User: The target is the Ni,Fe-hydrogenase maturation factor from Hahella.

Target sequence: MMTKDINLSTLVIGYGNPGRQDDGLGPACADRIAELNLSGVTVETNYQLTVEDALELSRYQQVVFIDASLRGGKPFFLQQIEADDERQMGSHVLSPQAVVTLSRTLFDANTQAFLMGIRGYAFDRFEEALSPEAQLNLNQAFDYLASWLQSREKYRDHA

Starting antibody Fv, with heavy (HC) and light (LC) chains each numbered sequentially: VH: EVQLVQSGAEVKKPGASVKVSCKASGYTFTDHYMHWVRQAPGQGLEWIGYINPKYGIATYRRKFQGRVTMTADTSTSTVYMELSSLRSEDTAVYYCARGLELKTGPFQIEYWGQGTLVTVSS VL: DVQVTQSPSSLSASVGDRVTITCRSSQSVDPNIIGNSLSWYLHKPGKAPQLLIYETSKRASGVPDRFSGSGSGTDFTLTISSLQPEDFATYYCQQSDIPTITFGQGTKVEIK

Here is the predicted structure of the unmutated complex.
Amino acid sequence: MMTKDINLSTLVIGYGNPGRQDDGLGPACADRIAELNLSGVTVETNYQLTVEDALELSRYQQVVFIDASLRGGKPFFLQQIEADDERQMGSHVLSPQAVVTLSRTLFDANTQAFLMGIRGYAFDRFEEALSPEAQLNLNQAFDYLASWLQSREKYRDHA
Amino acid sequence: EVQLVQSGAEVKKPGASVKVSCKASGYTFTDHYMHWVRQAPGQGLEWIGYINPKYGIATYRRKFQGRVTMTADTSTSTVYMELSSLRSEDTAVYYCARGLELKTGPFQIEYWGQGTLVTVSS
Amino acid sequence: DVQVTQSPSSLSASVGDRVTITCRSSQSVDPNIIGNSLSWYLHKPGKAPQLLIYETSKRASGVPDRFSGSGSGTDFTLTISSLQPEDFATYYCQQSDIPTITFGQGTKVEIK
Repeated sequence: MMTKDINLSTLVIGYGNPGRQDDGLGPACADRIAELNLSGVTVETNYQLTVEDALELSRYQQVVFIDASLRGGKPFFLQQIEADDERQMGSHVLSPQAVVTLSRTLFDANTQAFLMGIRGYAFDRFEEALSPEAQLNLNQAFDYLASWLQSREKYRDHA
Repeated sequence: EVQLVQSGAEVKKPGASVKVSCKASGYTFTDHYMHWVRQAPGQGLEWIGYINPKYGIATYRRKFQGRVTMTADTSTSTVYMELSSLRSEDTAVYYCARGLELKTGPFQIEYWGQGTLVTVSS
Repeated sequence: DVQVTQSPSSLSASVGDRVTITCRSSQSVDPNIIGNSLSWYLHKPGKAPQLLIYETSKRASGVPDRFSGSGSGTDFTLTISSLQPEDFATYYCQQSDIPTITFGQGTKVEIK
């Protein structure tokens, strides 16, 4: 008897500083995904990534990190990411690749990892507002990610 | 069976607007992106943009940004494309076109409408 | 902006010939970027375009096995192993790079 959907377990982590204009793109997109209440999808928002995220993501079949991007494809991109090599472990702020590396190394995780970068433009002021161009990019990124999560959920459930 | 039925041919003067409709049937309307592609006489295919009917969110090629608006009406399973400030180079056949399943590639187009000729003449 | 260039612009061939069309993009198709892929279409005058190949080499439903696609990076090829009368048409490659699409300029295949 199946009274609930069989879903690919997914963690969505939107990170960045909502108080710094377009650096709030990650949390903003994640919040919109959370409002959909998608089965099998757990959403978190943080100012930055932490070592505790490496443990948490190990409990899921996939993770999607959402961040503001200055240089990536626009309006957004979605990229499958791999664990970092040793050189990136010297960063002061943890990258998604570093968190995945820690998760695999410390917790034997095999979580599939993805990065969504949303092109932002304004980061310099203390302001809880996205620039107009970033808001357009957010809408497009949310739309694609929402569809992508729902498609992967159905496919993996019966594959 | 999947069908995309477009509105009839239009003749417009420069500076006017045109709104082309595309009625979808044979599938769940909100589960696929709808693209618009045009072909000017003697030219190749040119992608204009797409809309996600589920959320009403549209994305346009930069060249058309500011002149094109795409909308969807889920109650009638119909997508609309409106192009404003028409010029003679906008004379073309306009196609609505449905992408593949999301898991396979919603940006690969599997089903096309019959096309709508828009002629812009002075 | 992504530029997609097909070669040749046109060709003449006879029924039974092997036909090869190439597609070159100014931007590499990266398999790690979700939604970044290369497809091929057939288009006859007065008819809607028809998808032939998606994801470089996968044939769409109902497409005969004389059509094959290959390539990687910036260079891709559509091959028709034995040209049939119904294959005289214009062929387009298409690069997707989410959330955008770019078509090549087309290659017209004509009867010799």

All structures and binding changes here are computed predictions, not laboratory measurements.

In round 1, does HC K54→Y/T59→S/P106→F with LC I34→V improve binding, or is it a liability?

Model: It's predicted to be a severe liability. In the starting design, HC K54 hydrogen-bonds to target Q150, HC T59 rests against target Q140, and HC P106 grazes target Y144. LC I34 meets target L78 through both packing and a backbone hydrogen bond. The variant cannot be placed reliably on the target, and no single mutation can be blamed. The starting design remains the parent sequence.

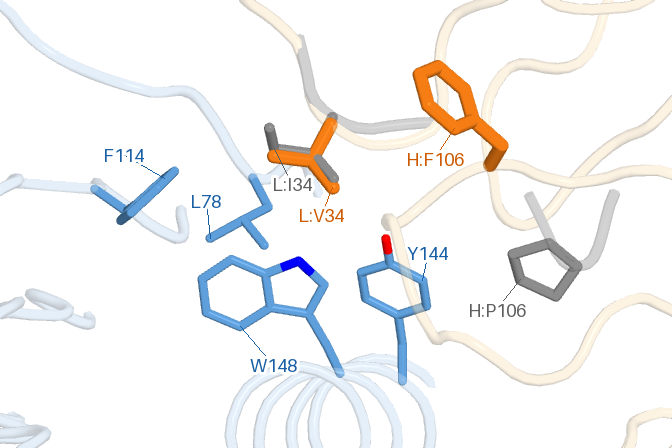
LC I34→V and HC P106→F near target L78, F114, Y144 and W148, with old side chains gray, new ones orange and target residues blue. Here and below, any dashes link polar atoms that lie close in one sampled model; only those that persist from model to model count as bonds in the text.

User: Comment on whether LC I98→Y favours or disfavours binding.

Model: It strongly disfavours predicted binding and is dropped. LC I98, in CDR-L3, lies against the rings of target F76 and Y144. With tyrosine, no dependable complex emerges, possibly because a large, rigid ring crowds that space.

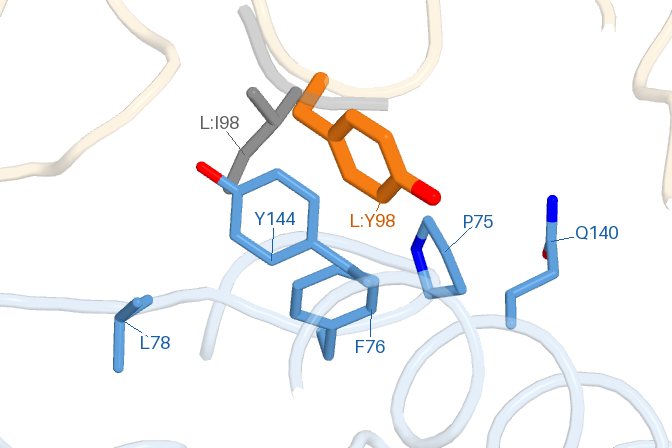
LC I98→Y with target P75, F76, L78, Q140 and Y144.

User: Is HC Y33→W/L102→F an improvement or a regression over the parent sequence?

Model: A predicted improvement, and it becomes the parent sequence. The partners are unchanged: HC 33 in CDR-H1 meets target Y144, and HC 102 in CDR-H3 meets target S147 and S151. Broader aromatic faces may cover this helical surface more fully, though neither mutation can take the credit alone.

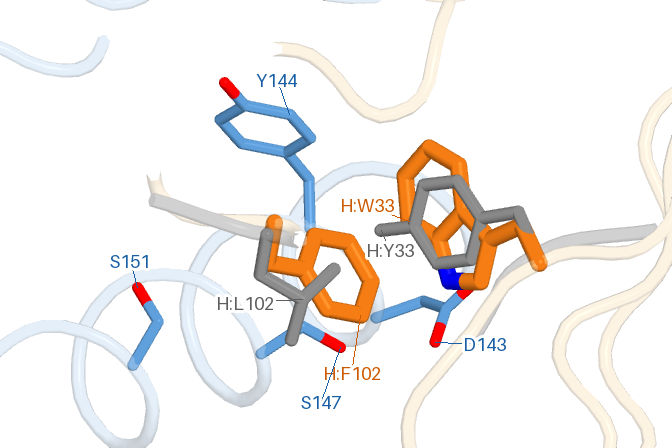
HC Y33→W/L102→F with target D143, Y144, S147 and S151.

User: Is HC Y55→E with LC I34→A worse at binding than the parent sequence?

Model: Yes, it is predicted to be far worse, so it is discarded. In the parent sequence, HC Y55 in CDR-H2 touches target A146 and hydrogen-bonds to target Q150, while LC I34 in CDR-L1 lies against target L78. The variant has no trustworthy binding geometry. Both mutations remove nonpolar surface, which is one plausible cause.

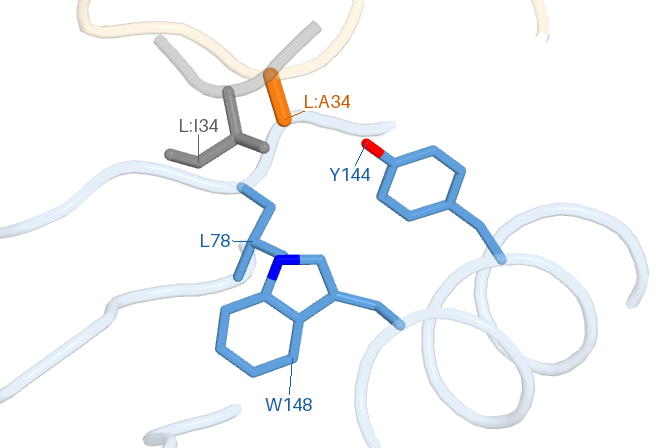
LC I34→A with target L78, Y144 and W148.

User: In round 5, does HC W33→I/F107→I improve binding, or is it a liability?

Model: It's a major liability in the prediction, and both aromatics stay. HC W33 and the CDR-H3 residue F107 both press against target Y144, whereas neither isoleucine holds a stable contact. HC I57 also loses target F142. Short, branched side chains may be unable to reach the surface that the rings cover.

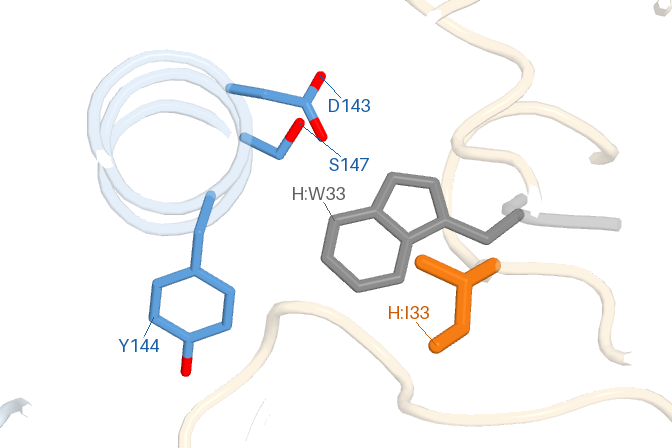
HC W33→I with target D143, Y144 and S147.

User: Comment on whether HC E101→D favours or disfavours binding.

Model: It is predicted to do neither, so the parent sequence stands. Neither acid makes a lasting target contact from this CDR-H3 position, which probably explains why a shorter side chain of the same charge matters little.

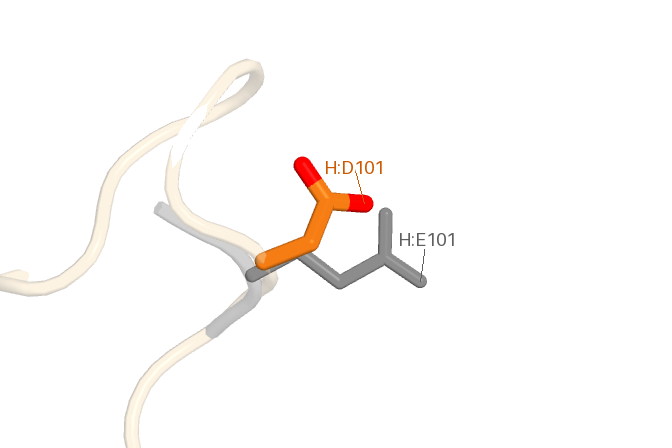
HC E101→D, with no target residue near enough to draw.

User: Is LC N32→K an improvement or a regression?

Model: Neither; its predicted binding is on par, and asparagine stays. This CDR-L1 residue forms a backbone-to-backbone hydrogen bond with Q80, on a target strand, both before and after. Such a bond plausibly depends little on the side chain.

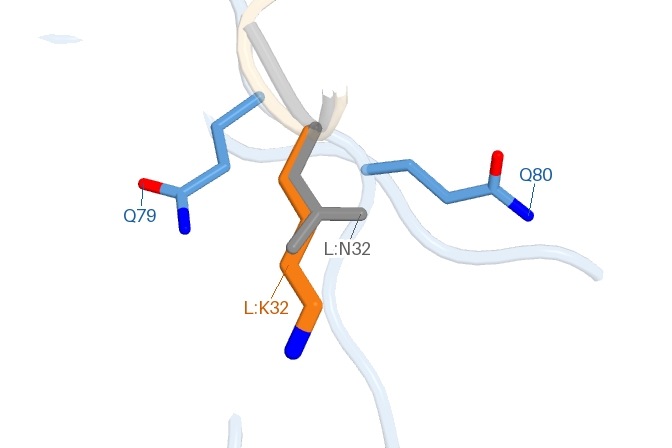
LC N32→K with target Q79 and Q80.

User: Is HC K54→R/Y55→F/E101→D/K103→P worse at binding than the parent sequence?

Model: No, it is predicted to be better, and all four mutations are carried forward. HC R54 keeps lysine's hydrogen bond to target Q150 and also leans against that residue. HC F55 gives up tyrosine's hydrogen bond to target Q150 but now touches target L36 and F142 as well as A146, a nonpolar patch that should suit phenylalanine.

HC P103 meets target Y155 as lysine did, and HC D101 still has no stable partner. Elsewhere, HC W33 gains a hydrogen bond to target S147. Fuller CDR-H2 packing may explain the gain, but this round cannot separate the contributions.

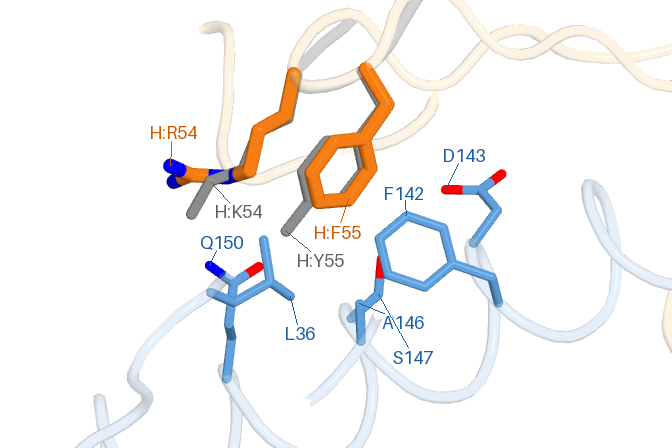
HC K54→R/Y55→F with target L36, F142, D143, A146, S147 and Q150.

User: On this new parent sequence, does LC N32→K improve binding, or is it a liability?

Model: Neither; it's again predicted to be neutral and is not kept. The main-chain bond to target Q80 persists, and the lysine finds no additional partner.

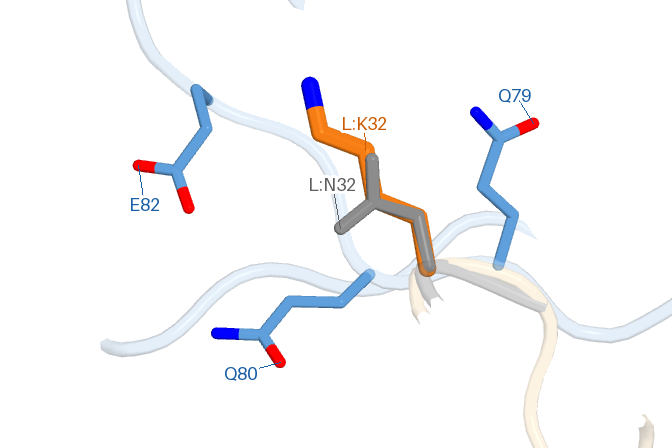
LC N32→K with target Q79, Q80 and E82.

User: For round 10, comment on whether HC F102→H with LC I98→N favours or disfavours binding.

Model: It disfavours modelled binding, so the parent sequence stands. HC F102 lies against target W148 and S151, with a backbone hydrogen bond to target Y155, but histidine only brushes S151. LC N98 still meets target F76 and Y144.

Other contacts shift. HC I57 loses target F142 and LC P99 loses target F76, while HC T59 trades packing for a hydrogen bond at target Q140. HC D101 and P103 pick up target Y155 and R152, respectively. The lost hydrophobic contact may outweigh these gains, with either mutation potentially responsible.

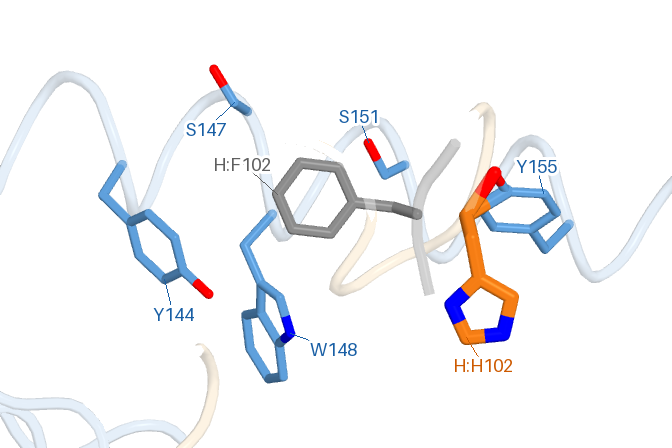
HC F102→H with target Y144, S147, W148, S151 and Y155.

User: Is HC N52→F an improvement or a regression over the parent sequence?

Model: A large predicted regression, and it is rejected. HC N52, in CDR-H2, hydrogen-bonds to target D143 and S147. Phenylalanine's ring can form neither bond and simply rests on S147. The salt bridge from HC D31 to target K154 also disappears, as do the hydrogen bonds from HC W33 to target S147 and HC R54 to target Q150. A compact polar residue here appears to support a wider network.

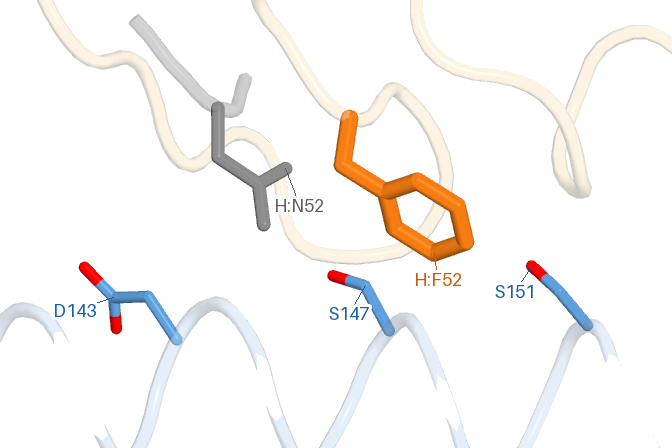
HC N52→F with target D143, S147 and S151.

User: Is LC N32→D worse at binding than the parent sequence?

Model: No, it is computed to be equivalent, and asparagine remains. The backbone bond to target Q80 survives. Neutral, positive and negative residues all fare alike, suggesting that the main chain does the work here.

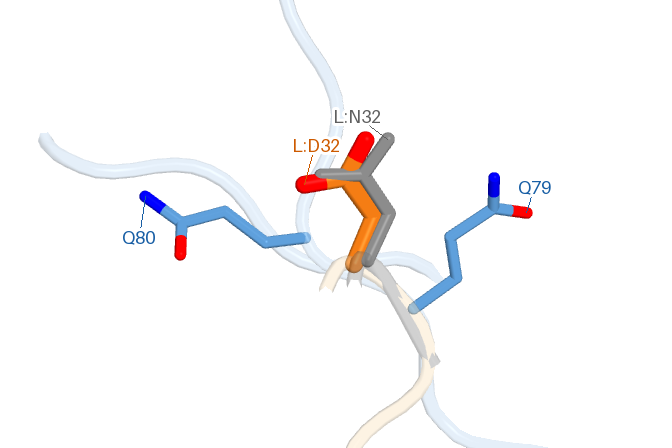
LC N32→D with target Q79 and Q80.

User: Does HC W33→Y/F102→K with LC N32→K/I98→F improve binding, or is it a liability?

Model: It's a severe predicted liability, and none of it is kept. HC Y33 still covers target Y144 and S147, but hydrogen-bonds to target D143 instead of S147. HC K102 loses target W148 and Y155 and only skims S151. LC K32 and F98 keep their predecessors' partners.

As in round 10, HC I57 loses target F142 and LC P99 loses target F76. Both rounds alter HC 102 and LC 98, making these the likeliest causes, though their effects cannot be separated.

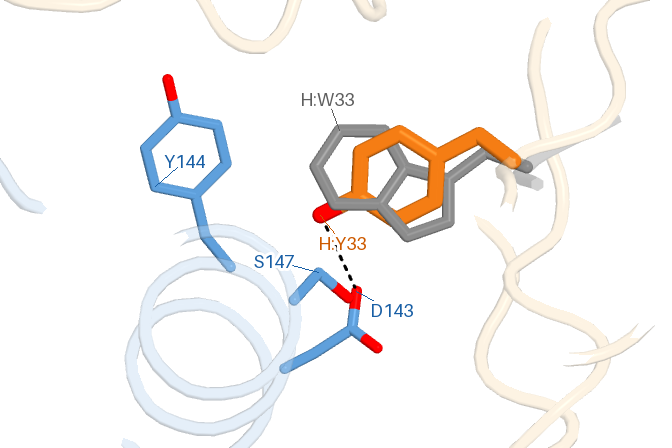
HC W33→Y with target D143, Y144 and S147.

User: Comment on whether LC I98→P favours or disfavours binding.

Model: It favours predicted binding and joins the parent sequence. Proline keeps isoleucine's contact with target Y144 and gives up target F76, while LC I34 gains a backbone hydrogen bond to target Y144. The compact, constrained ring may shape CDR-L3 so that neighbouring CDR-L1 sits better against the target.

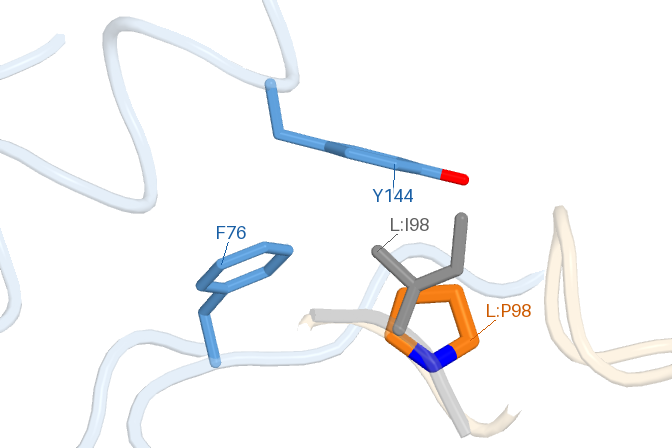
LC I98→P with target F76 and Y144.

User: Is HC W33→Y/F107→L an improvement or a regression?

Model: Neither; it is expected to perform on par, so the parent sequence is unchanged. HC W33 spans target D143, Y144 and S147 and hydrogen-bonds to S147, whereas tyrosine concentrates its packing and hydrogen bond on D143. HC L107 loses phenylalanine's contact with target Y144. New packing of HC P106 against target Y144 and HC R54 against target Q150 may compensate. Compared with round 5, this suggests that the ring at HC 107 is dispensable when HC 33 stays aromatic.

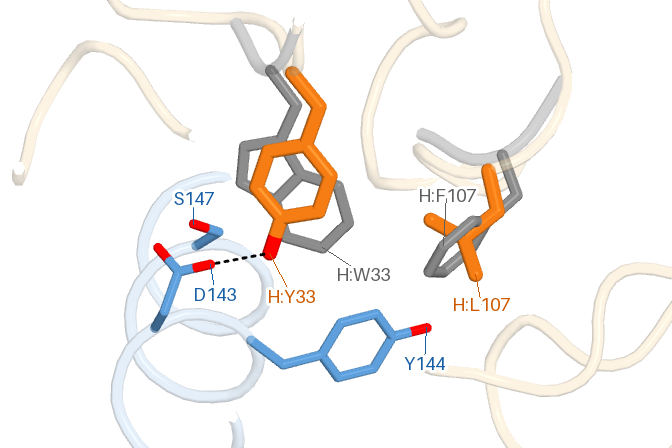
HC W33→Y/F107→L with target D143, Y144 and S147.

User: Is HC D101→G worse at binding than the parent sequence?

Model: No, its predicted binding is equivalent, and aspartate stays. HC D101 only grazes target K154 and Y155, and glycine makes no lasting contact, so there seems to be little to lose.

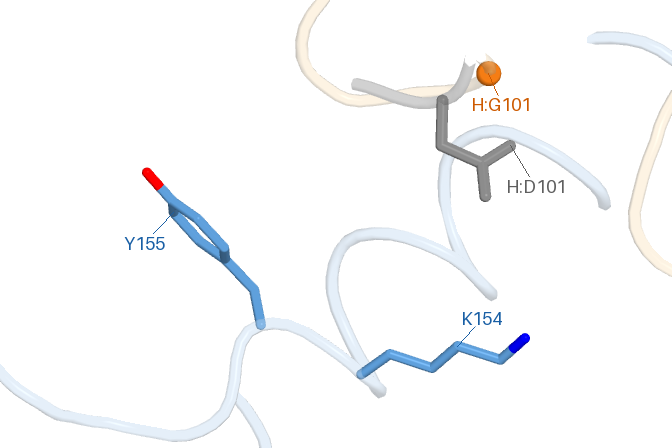
HC D101→G with target K154 and Y155.

User: Which design is best overall?

Model: The one from round 14, carrying HC Y33→W/K54→R/Y55→F/E101→D/L102→F/K103→P and LC I98→P. It is predicted to bind far better than the starting design, with a confidently modelled interface.

Its sequence is: VH: EVQLVQSGAEVKKPGASVKVSCKASGYTFTDHWMHWVRQAPGQGLEWIGYINPRFGIATYRRKFQGRVTMTADTSTSTVYMELSSLRSEDTAVYYCARGLDFPTGPFQIEYWGQGTLVTVSS VL: DVQVTQSPSSLSASVGDRVTITCRSSQSVDPNIIGNSLSWYLHKPGKAPQLLIYETSKRASGVPDRFSGSGSGTDFTLTISSLQPEDFATYYCQQSDPPTITFGQGTKVEIK

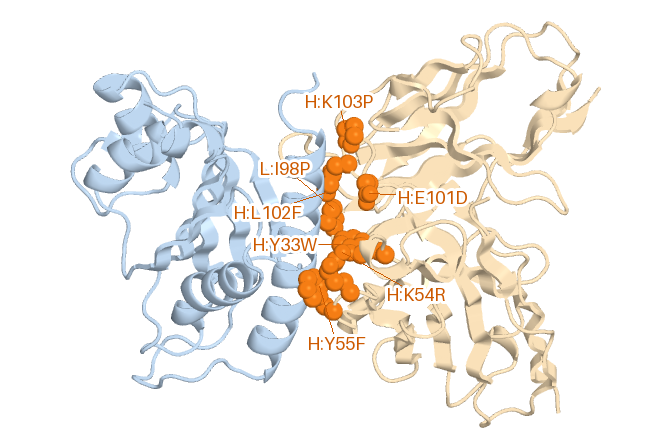
The whole final complex, with the target pale blue, the binder pale orange and side chains that differ from the start as orange spheres.

User: What does this target want from a binder?

Model: The predictions favour aromatic coverage of the target's helical face around Y144, anchored by hydrogen bonds. That means tryptophan or tyrosine at HC 33, phenylalanine at HC 102 against target W148 and S151, and phenylalanine at HC 55 against target L36, F142 and A146, although these preferences all come from combined mutations. Single mutations support asparagine at HC 52, bonding to target D143 and S147, and compact proline at LC 98.

On the target's strand, LC 32 and LC 34 supply backbone hydrogen bonds, and isoleucine at LC 34 adds hydrophobic contact with target L78, F114 and W148. LC 32 and HC 101 tolerate the substitutions tried.

The predictions argue against a bulky ring at HC 52 or LC 98. Less directly, they also disfavour polar or charged residues at HC 102, glutamate at HC 55, smaller side chains at LC 34, and removing the rings at HC 33 and HC 107 together.